# Minibinder design against a bacterial rubrerythrin-domain protein

The target, a bacterial rubrerythrin diiron-binding domain-containing protein or possibly one domain of it: MAGAICMNVLKFQIKLAYRVELFGTGFYRGLSKQYNTKYPDLTKMLDHAAAQEYGHSKLFSACYSGLFNKKLGGEKFWLGFGFCQSYFLFVLPVSLKLKLARITELLAVKQFERDLAAGAKNKYIDIVKRIIQDEKDHAEICNKWKKS

The starting design, a 94-residue minibinder: KKESDEELDDFEDYLSDHSFPQFIFYINFFFFFKFKDNPKSVYDLLQSMSDDELIKLLKSFLAKFLKKRLKYMLKFAKNKTVKEFIEFLLEILK

Co-folded model of the target and the binder:
Amino acid sequence: MAGAICMNVLKFQIKLAYRVELFGTGFYRGLSKQYNTKYPDLTKMLDHAAAQEYGHSKLFSACYSGLFNKKLGGEKFWLGFGFCQSYFLFVLPVSLKLKLARITELLAVKQFERDLAAGAKNKYIDIVKRIIQDEKDHAEICNKWKKS
Amino acid sequence: KKESDEELDDFEDYLSDHSFPQFIFYINFFFFFKFKDNPKSVYDLLQSMSDDELIKLLKSFLAKFLKKRLKYMLKFAKNKTVKEFIEFLLEILK
Repeated sequence: MAGAICMNVLKFQIKLAYRVELFGTGFYRGLSKQYNTKYPDLTKMLDHAAAQEYGHSKLFSACYSGLFNKKLGGEKFWLGFGFCQSYFLFVLPVSLKLKLARITELLAVKQFERDLAAGAKNKYIDIVKRIIQDEKDHAEICNKWKKS
Repeated sequence: KKESDEELDDFEDYLSDHSFPQFIFYINFFFFFKFKDNPKSVYDLLQSMSDDELIKLLKSFLAKFLKKRLKYMLKFAKNKTVKEFIEFLLEILK
């Protein structure tokens, strides 16, 4: 793995992580809005997850700017895409929406675990170490919340 | 003048801007198209699948979509650095 190739891969990793976190932010905000009257205890969990995902996106954006001196854009697009995805594609029961969210979070956790196992030492890895437990916690929302 | 790093940066922006939304779109249409005639069975199937089964299913779609997209982009890439980056990505997706 040559240094120049590793740096190009790093750019892609950070950009993708930034955009996925913004999508997740929008997705959880959209779910919270859908259920804020019917399931207020769920929406507290969803709002917390959204706030964490938004914070993660800022960590990745700052990392990219520091490493490559270029500001990542598209925040409104990715927030809006995630928000619309939570509403737009189909009417699913809330339990199934949460299960699908769990699977997406677990995929992200598995990828982060592979990134950590590769042994690289860079700011992206430092961020992953800080946030990976948050993604694991998000994956358990469907298990912690009981429909009442 | 446009340098090799800038061309790679443009390619990475294109890949991220188009490949991720297209992947989400593909996943949604795949589930809709595959099970449009039996929506109740889709609910039952997804609810009955284990986390590992669902993860394997989604990883299979992610890998296939990205490989296909990257192979297409490799076919038309002109910049040597971009070609090497695409080949690197294809290798890690094996």

The target site is mostly helical. It includes an aromatic and aliphatic surface (F12, L16, F23, F77, W78, F81), a loop (V91 to P93) and the helix that follows it (L96, I103, L106, L107). Basic target residues such as K15, R19, K99 and R102 lie among these.

All structures and binding effects here are computed, and none has been tested by experiment. Each trial makes substitutions in the baseline, meaning the best design so far. The first baseline is the starting design, which the modeling cannot place on the target with confidence.

## 1. Positions 12, 29 and 59

The substitutions are E to Q at position 12, F to T at position 29 and K to G at position 59. Predicted affinity increases greatly, and the variant becomes the baseline.

The binder now has a defined placement. Its Q12, in helix 1, lies against target K11 and F12 and hydrogen bonds to target K15 and the backbone of target N8. Unlike glutamate, glutamine can donate a hydrogen bond as well as accept one, which may suit this spot. Binder T29 and G59 make no lasting target contact but could act through the fold, so no single substitution can be credited.

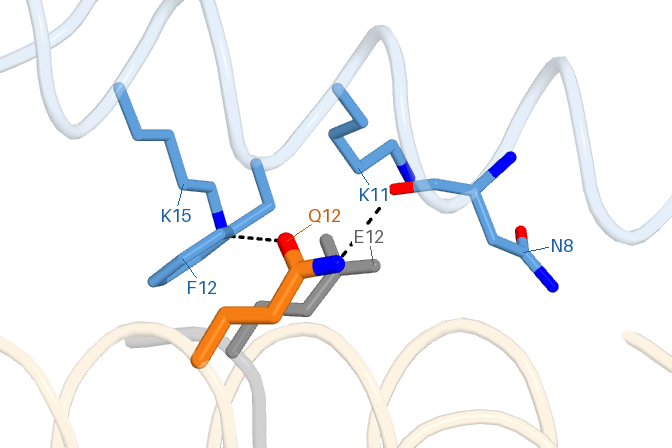
E to Q at position 12 beside target N8, K11, F12 and K15, with the old side chain gray, the new one orange and target residues blue. Throughout, dashed lines are the polar contacts of just the one model drawn; the text follows the consensus of the predictions, so the two can differ.

## 2. Position 46

The substitution is L to Y at position 46. The variant comes out behind in the prediction and is dropped.

Binder L46, in helix 2, rests on target L92 and L96. Tyrosine keeps L96 and the backbone hydrogen bond to target K99, but trades L92 for target L100. Target L92 also switches partners, from binder F31 to F35. A large ring may fit this leucine-rich patch less well than a compact aliphatic side chain.

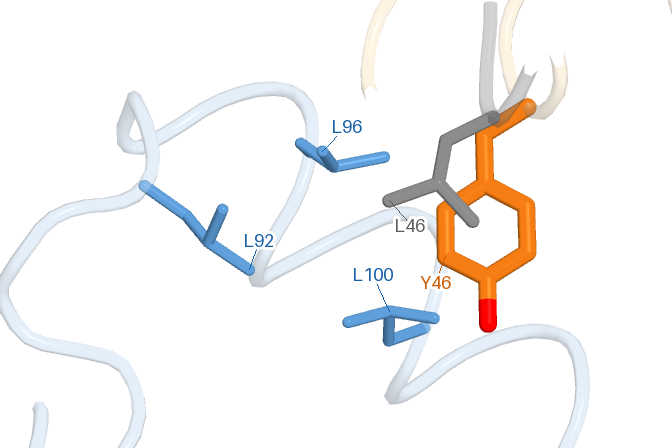
L to Y at position 46, with target L92, L96 and L100.

## 3. Positions 21 and 51

This trial changes P to L at position 21 and D to P at position 51. The pair is predicted to destabilize the complex severely, so the baseline stands.

In the baseline, binder P21 sits against target W78 and F81, while binder D51 in helix 3 touches target I103 and forms a salt bridge with target R102. The variant has no reliable placement. Proline at 51 removes the charge, and leucine at 21 may alter the shape of helix 1. Either could be responsible.

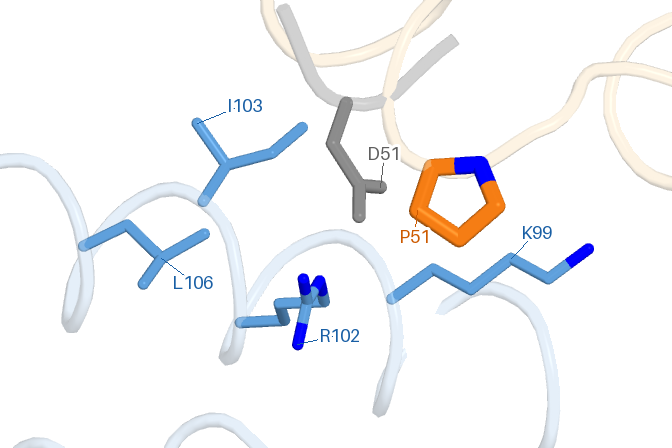
D to P at position 51, with target K99, R102, I103 and L106.

## 4. Positions 17, 20 and 31

Here the substitutions are D to Y at position 17, F to Y at position 20 and F to Y at position 31. Predicted affinity decreases sharply, and none is kept.

All lie in binder helix 1. D17 only grazes target R19 and W78, F20 contacts target W78 and F81, and F31 contacts target V91 and L92. With the tyrosines, the binding arrangement becomes uncertain. Hydroxyl groups may be costly on these nonpolar surfaces, though the added bulk and lost charge at 17 could matter as much.

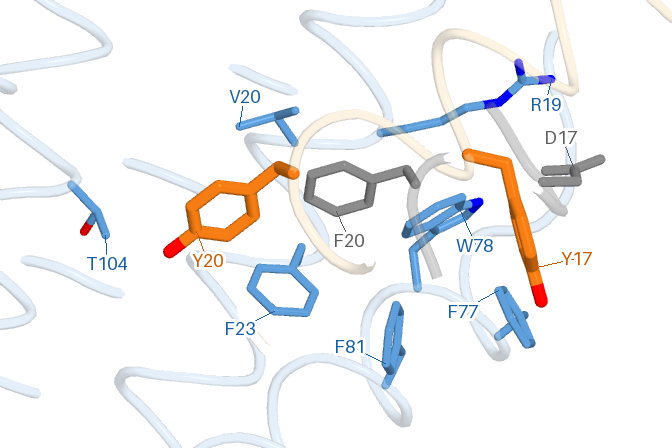
F to Y at position 20 and D to Y at position 17, overlaid on the baseline's pose near target R19, F23, F77, W78 and F81.

## 5. Positions 24 and 51

The trial combines I to E at position 24 with D to E at position 51. Predicted affinity decreases, and the baseline is retained.

Binder E24 still touches target F81, and binder E51 preserves the contacts with target R102 and I103, including the salt bridge. Elsewhere, binder D17 gains a hydrogen bond to target W78, binder L58 reaches target I103, and binder F31 loses target L92. Placing a charge against the F81 ring is a plausible cost, but the longer side chain at 51 cannot be ruled out.

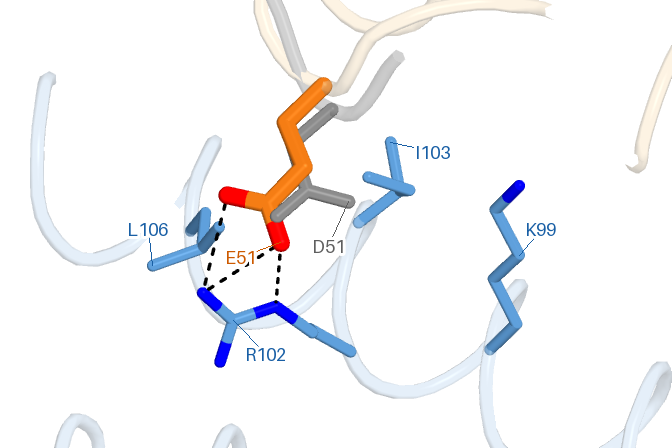
D to E at position 51, with target K99, R102, I103 and L106.

## 6. Positions 43, 51 and 54

The substitutions are Y to N at position 43, D to G at position 51 and L to F at position 54. This variant falls far behind in the prediction and is set aside.

Binder Y43 covers target L92, P93 and L96 and hydrogen bonds to the backbone of target V91. Binder L54 lies on target K99 and I103. The variant gives up the tyrosine ring and the salt bridge from D51 while enlarging position 54, and it no longer settles convincingly on the target. These effects cannot be separated.

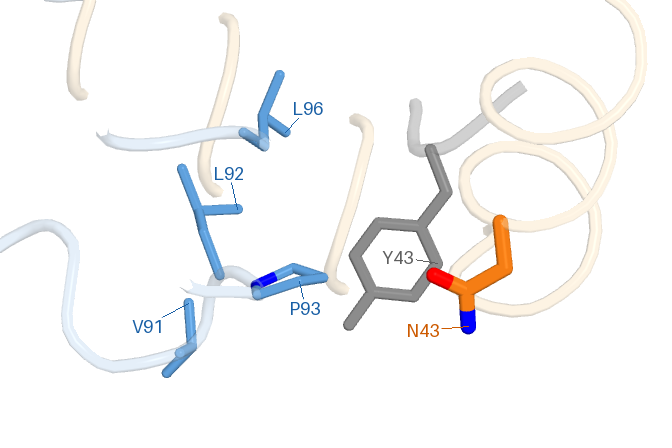
Y to N at position 43, with target V91, L92, P93 and L96.

## 7. Positions 12, 17 and 46

This trial makes Q to V at position 12, D to L at position 17 and L to F at position 46. Together they are predicted to destabilize the complex strongly, and they are discarded.

No dependable binding geometry remains. Valine cannot make the side-chain hydrogen bonds of binder Q12, leucine removes an acid near target R19, and phenylalanine puts a ring at 46, as in trial 2. Any of these might contribute.

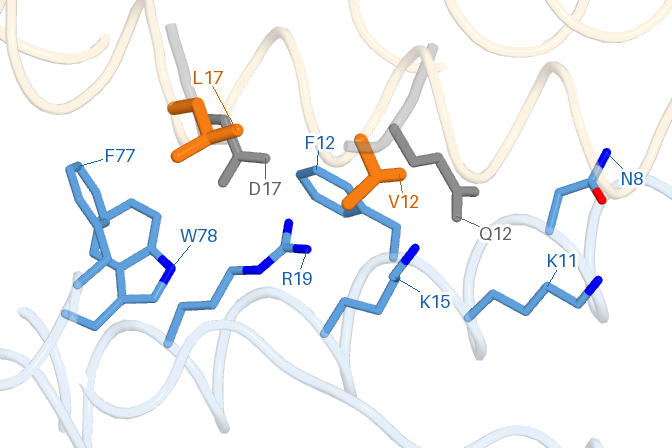
Q to V at position 12 and D to L at position 17, near target N8, K11, F12, K15, R19 and W78.

## 8. Positions 47, 55 and 85

The substitutions are Q to Y at position 47, I to V at position 55 and F to L at position 85. Predicted affinity decreases by a wide margin, leaving the baseline in place.

Binder Y47 keeps target L96 and gains a hydrogen bond to target S95, but the backbone bond to target K99 disappears. Binder V55 touches the same residues as isoleucine did. In helix 4, binder L85 loses target F12, while binder Q12 loses both that ring and its hydrogen bond to target K15. Binder F20 and I24 gain contact with target F23. Loosening around target F12 may explain the result, although no substitution is isolated.

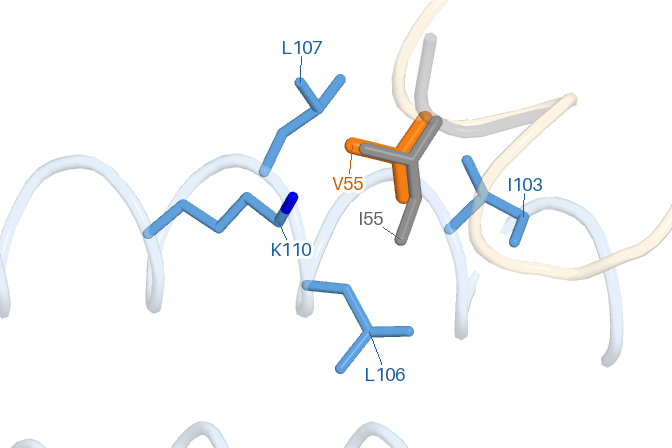
I to V at position 55, with target I103, L106, L107 and K110.

## 9. Position 13

The substitution is D to L at position 13. The variant comes out far behind in the prediction and is not carried forward.

Binder D13 forms salt bridges with target K15 and R19. Leucine can pair with neither, and this change alone leaves the binder without a trustworthy placement. The charge pairing probably anchors helix 1.

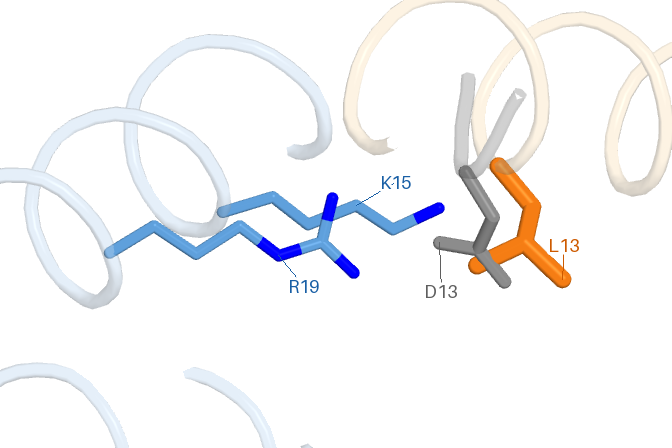
D to L at position 13, with target K15 and R19.

## 10. Position 24

This trial changes I to F at position 24. Predicted affinity increases, making this the new baseline.

Binder I24 contacts only target F81, whereas phenylalanine also reaches target F23 and Q85. Its neighbors adjust: binder F20 and P21 leave target W78 and gain target L16 and F77, respectively, while binder D17 hydrogen bonds to W78. A larger nonpolar side chain seems to fill this aromatic patch better, consistent with the setback when glutamate was among the substitutions in trial 5.

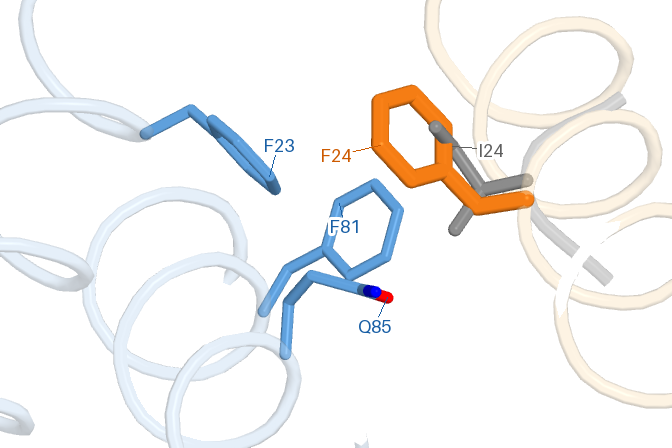
I to F at position 24, with target F23, F81 and Q85.

## 11. Positions 47 and 55

The trial pairs Q to M at position 47 with I to V at position 55. The combination is predicted to stabilize the complex, and both enter the baseline.

In the preceding baseline, binder Q47 offers only a backbone hydrogen bond to target K99. Methionine keeps it and lays a flexible, nonpolar side chain along target S95, L96 and K99. Binder V55 retains target I103, L106 and L107 and adds K110. Binder Y43 releases target V91 and L92 and hydrogen bonds to S95, while binder F35 picks up L92. Methionine's packing is an appealing explanation, but neither substitution is tested alone. Valine also appears in trial 8, so its effect remains unclear.

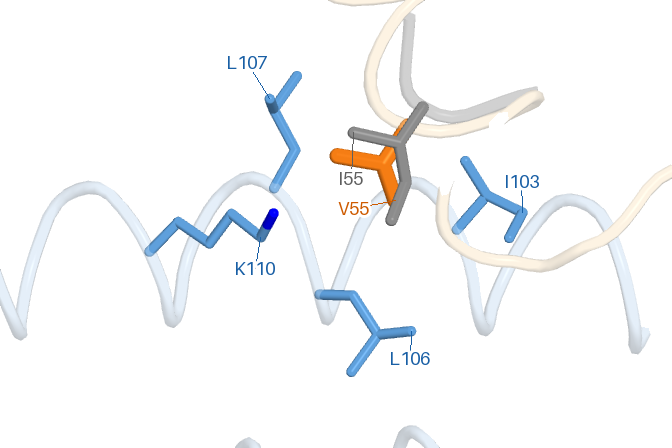
I to V at position 55, with target I103, L106, L107 and K110.

## 12. Position 43

The substitution is Y to D at position 43. Predicted affinity decreases steeply, and tyrosine stays.

Binder Y43 lies across target P93 and L96 and hydrogen bonds to target S95. Aspartate hardly reaches the nonpolar pair and loses the hydrogen bond. The position appears to need a large ring, which also fits the result with asparagine in trial 6.

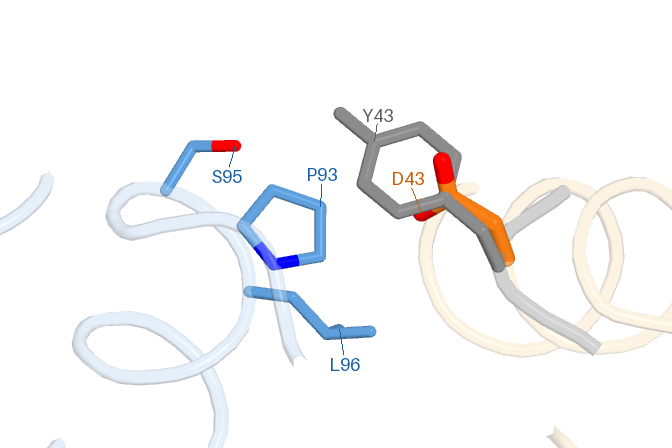
Y to D at position 43, with target P93, S95 and L96.

## 13. Position 16

This trial changes S to I at position 16. The variant comes out ahead in the prediction and replaces the baseline.

Binder S16 hydrogen bonds to target R19. Isoleucine gives this up but nestles among target F12, K15, L16, R19 and W78. Binder D17 now lies against R19, binder P21 regains W78, and binder D9 trades a salt bridge with target K11 for a hydrogen bond to target Y64. Filling a hollow lined by rings, leucine and the carbon stems of basic residues likely outweighs the lost serine bond.

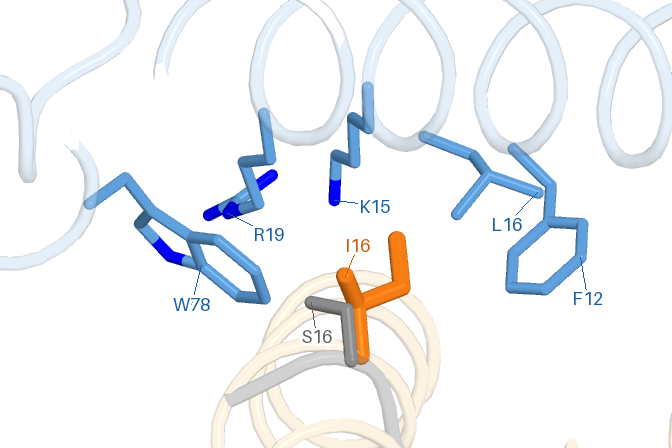
S to I at position 16, with target F12, K15, L16, R19 and W78.

## 14. Position 89

The substitution is L to E at position 89. Predicted affinity is essentially unchanged, and the baseline is kept.

Binder L89, in helix 4, only brushes target F12. Glutamate makes fuller contact with that ring, but binder D9 loses its bond to target Y64 and binder F85 loses target N8. The position may be peripheral enough to tolerate a charge.

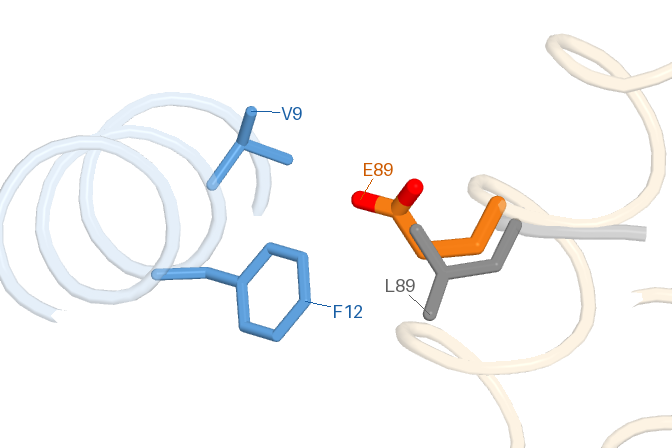
L to E at position 89, with target V9 and F12.

## 15. Positions 1 and 28

The substitutions are K to S at position 1 and N to G at position 28. The variant is about level in the prediction, and neither is adopted.

Binder position 1 has no stable target contact in either form. Binder N28 hydrogen bonds to target Q85 and touches target F88, while glycine only skims this surface. Binder F24 gains a backbone bond to Q85 and binder F32 reaches target V91, which may offset losses at binder positions 16, 28, 31 and 54.

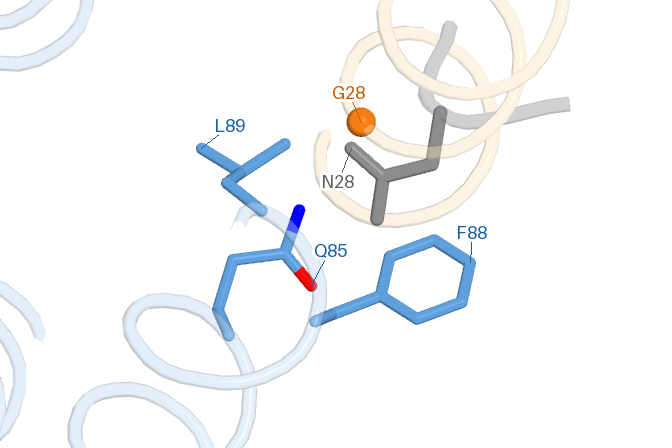
N to G at position 28, with target Q85, F88 and L89.

## The resulting design

The best design overall comes from trial 13: KKESDEELDDFQDYLIDHSFPQFFFYINTFFFFKFKDNPKSVYDLLMSMSDDELVKLLGSFLAKFLKKRLKYMLKFAKNKTVKEFIEFLLEILK

It carries Q12, I16, F24, T29, M47, V55 and G59. Its modeled interface is confident, and its predicted binding is far better than that of the starting design.

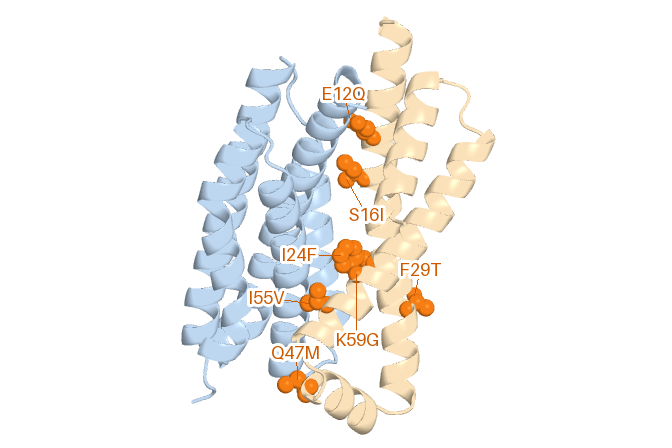
The whole final complex, with the target pale blue, the binder pale orange and side chains that differ from the start as orange spheres.

## What the target wants

The predictions favor a binder whose helix 1 combines charge pairing with nonpolar packing. The best-supported choices are aspartate at 13 facing target K15 and R19, isoleucine at 16 among target F12, L16 and W78, and phenylalanine at 24 against target F23 and F81. In helix 2, they favor tyrosine at 43 over target P93 and L96, and leucine over tyrosine at 46.

Other binder features are supported only by modeled contacts and combined substitutions. These include a hydrogen-bonding glutamine at 12, aspartates at 17 and 51 near target R19 and R102, methionine at 47, aliphatic side chains at 54 and 55 along target I103, and phenylalanine at 85 against target F12.

The predictions argue against removing the charge at 13, putting a small polar residue at 43 or a ring at 46, and, less certainly, placing an acid at 24. Binder positions 1, 28 and 89 appear tolerant of the substitutions tried.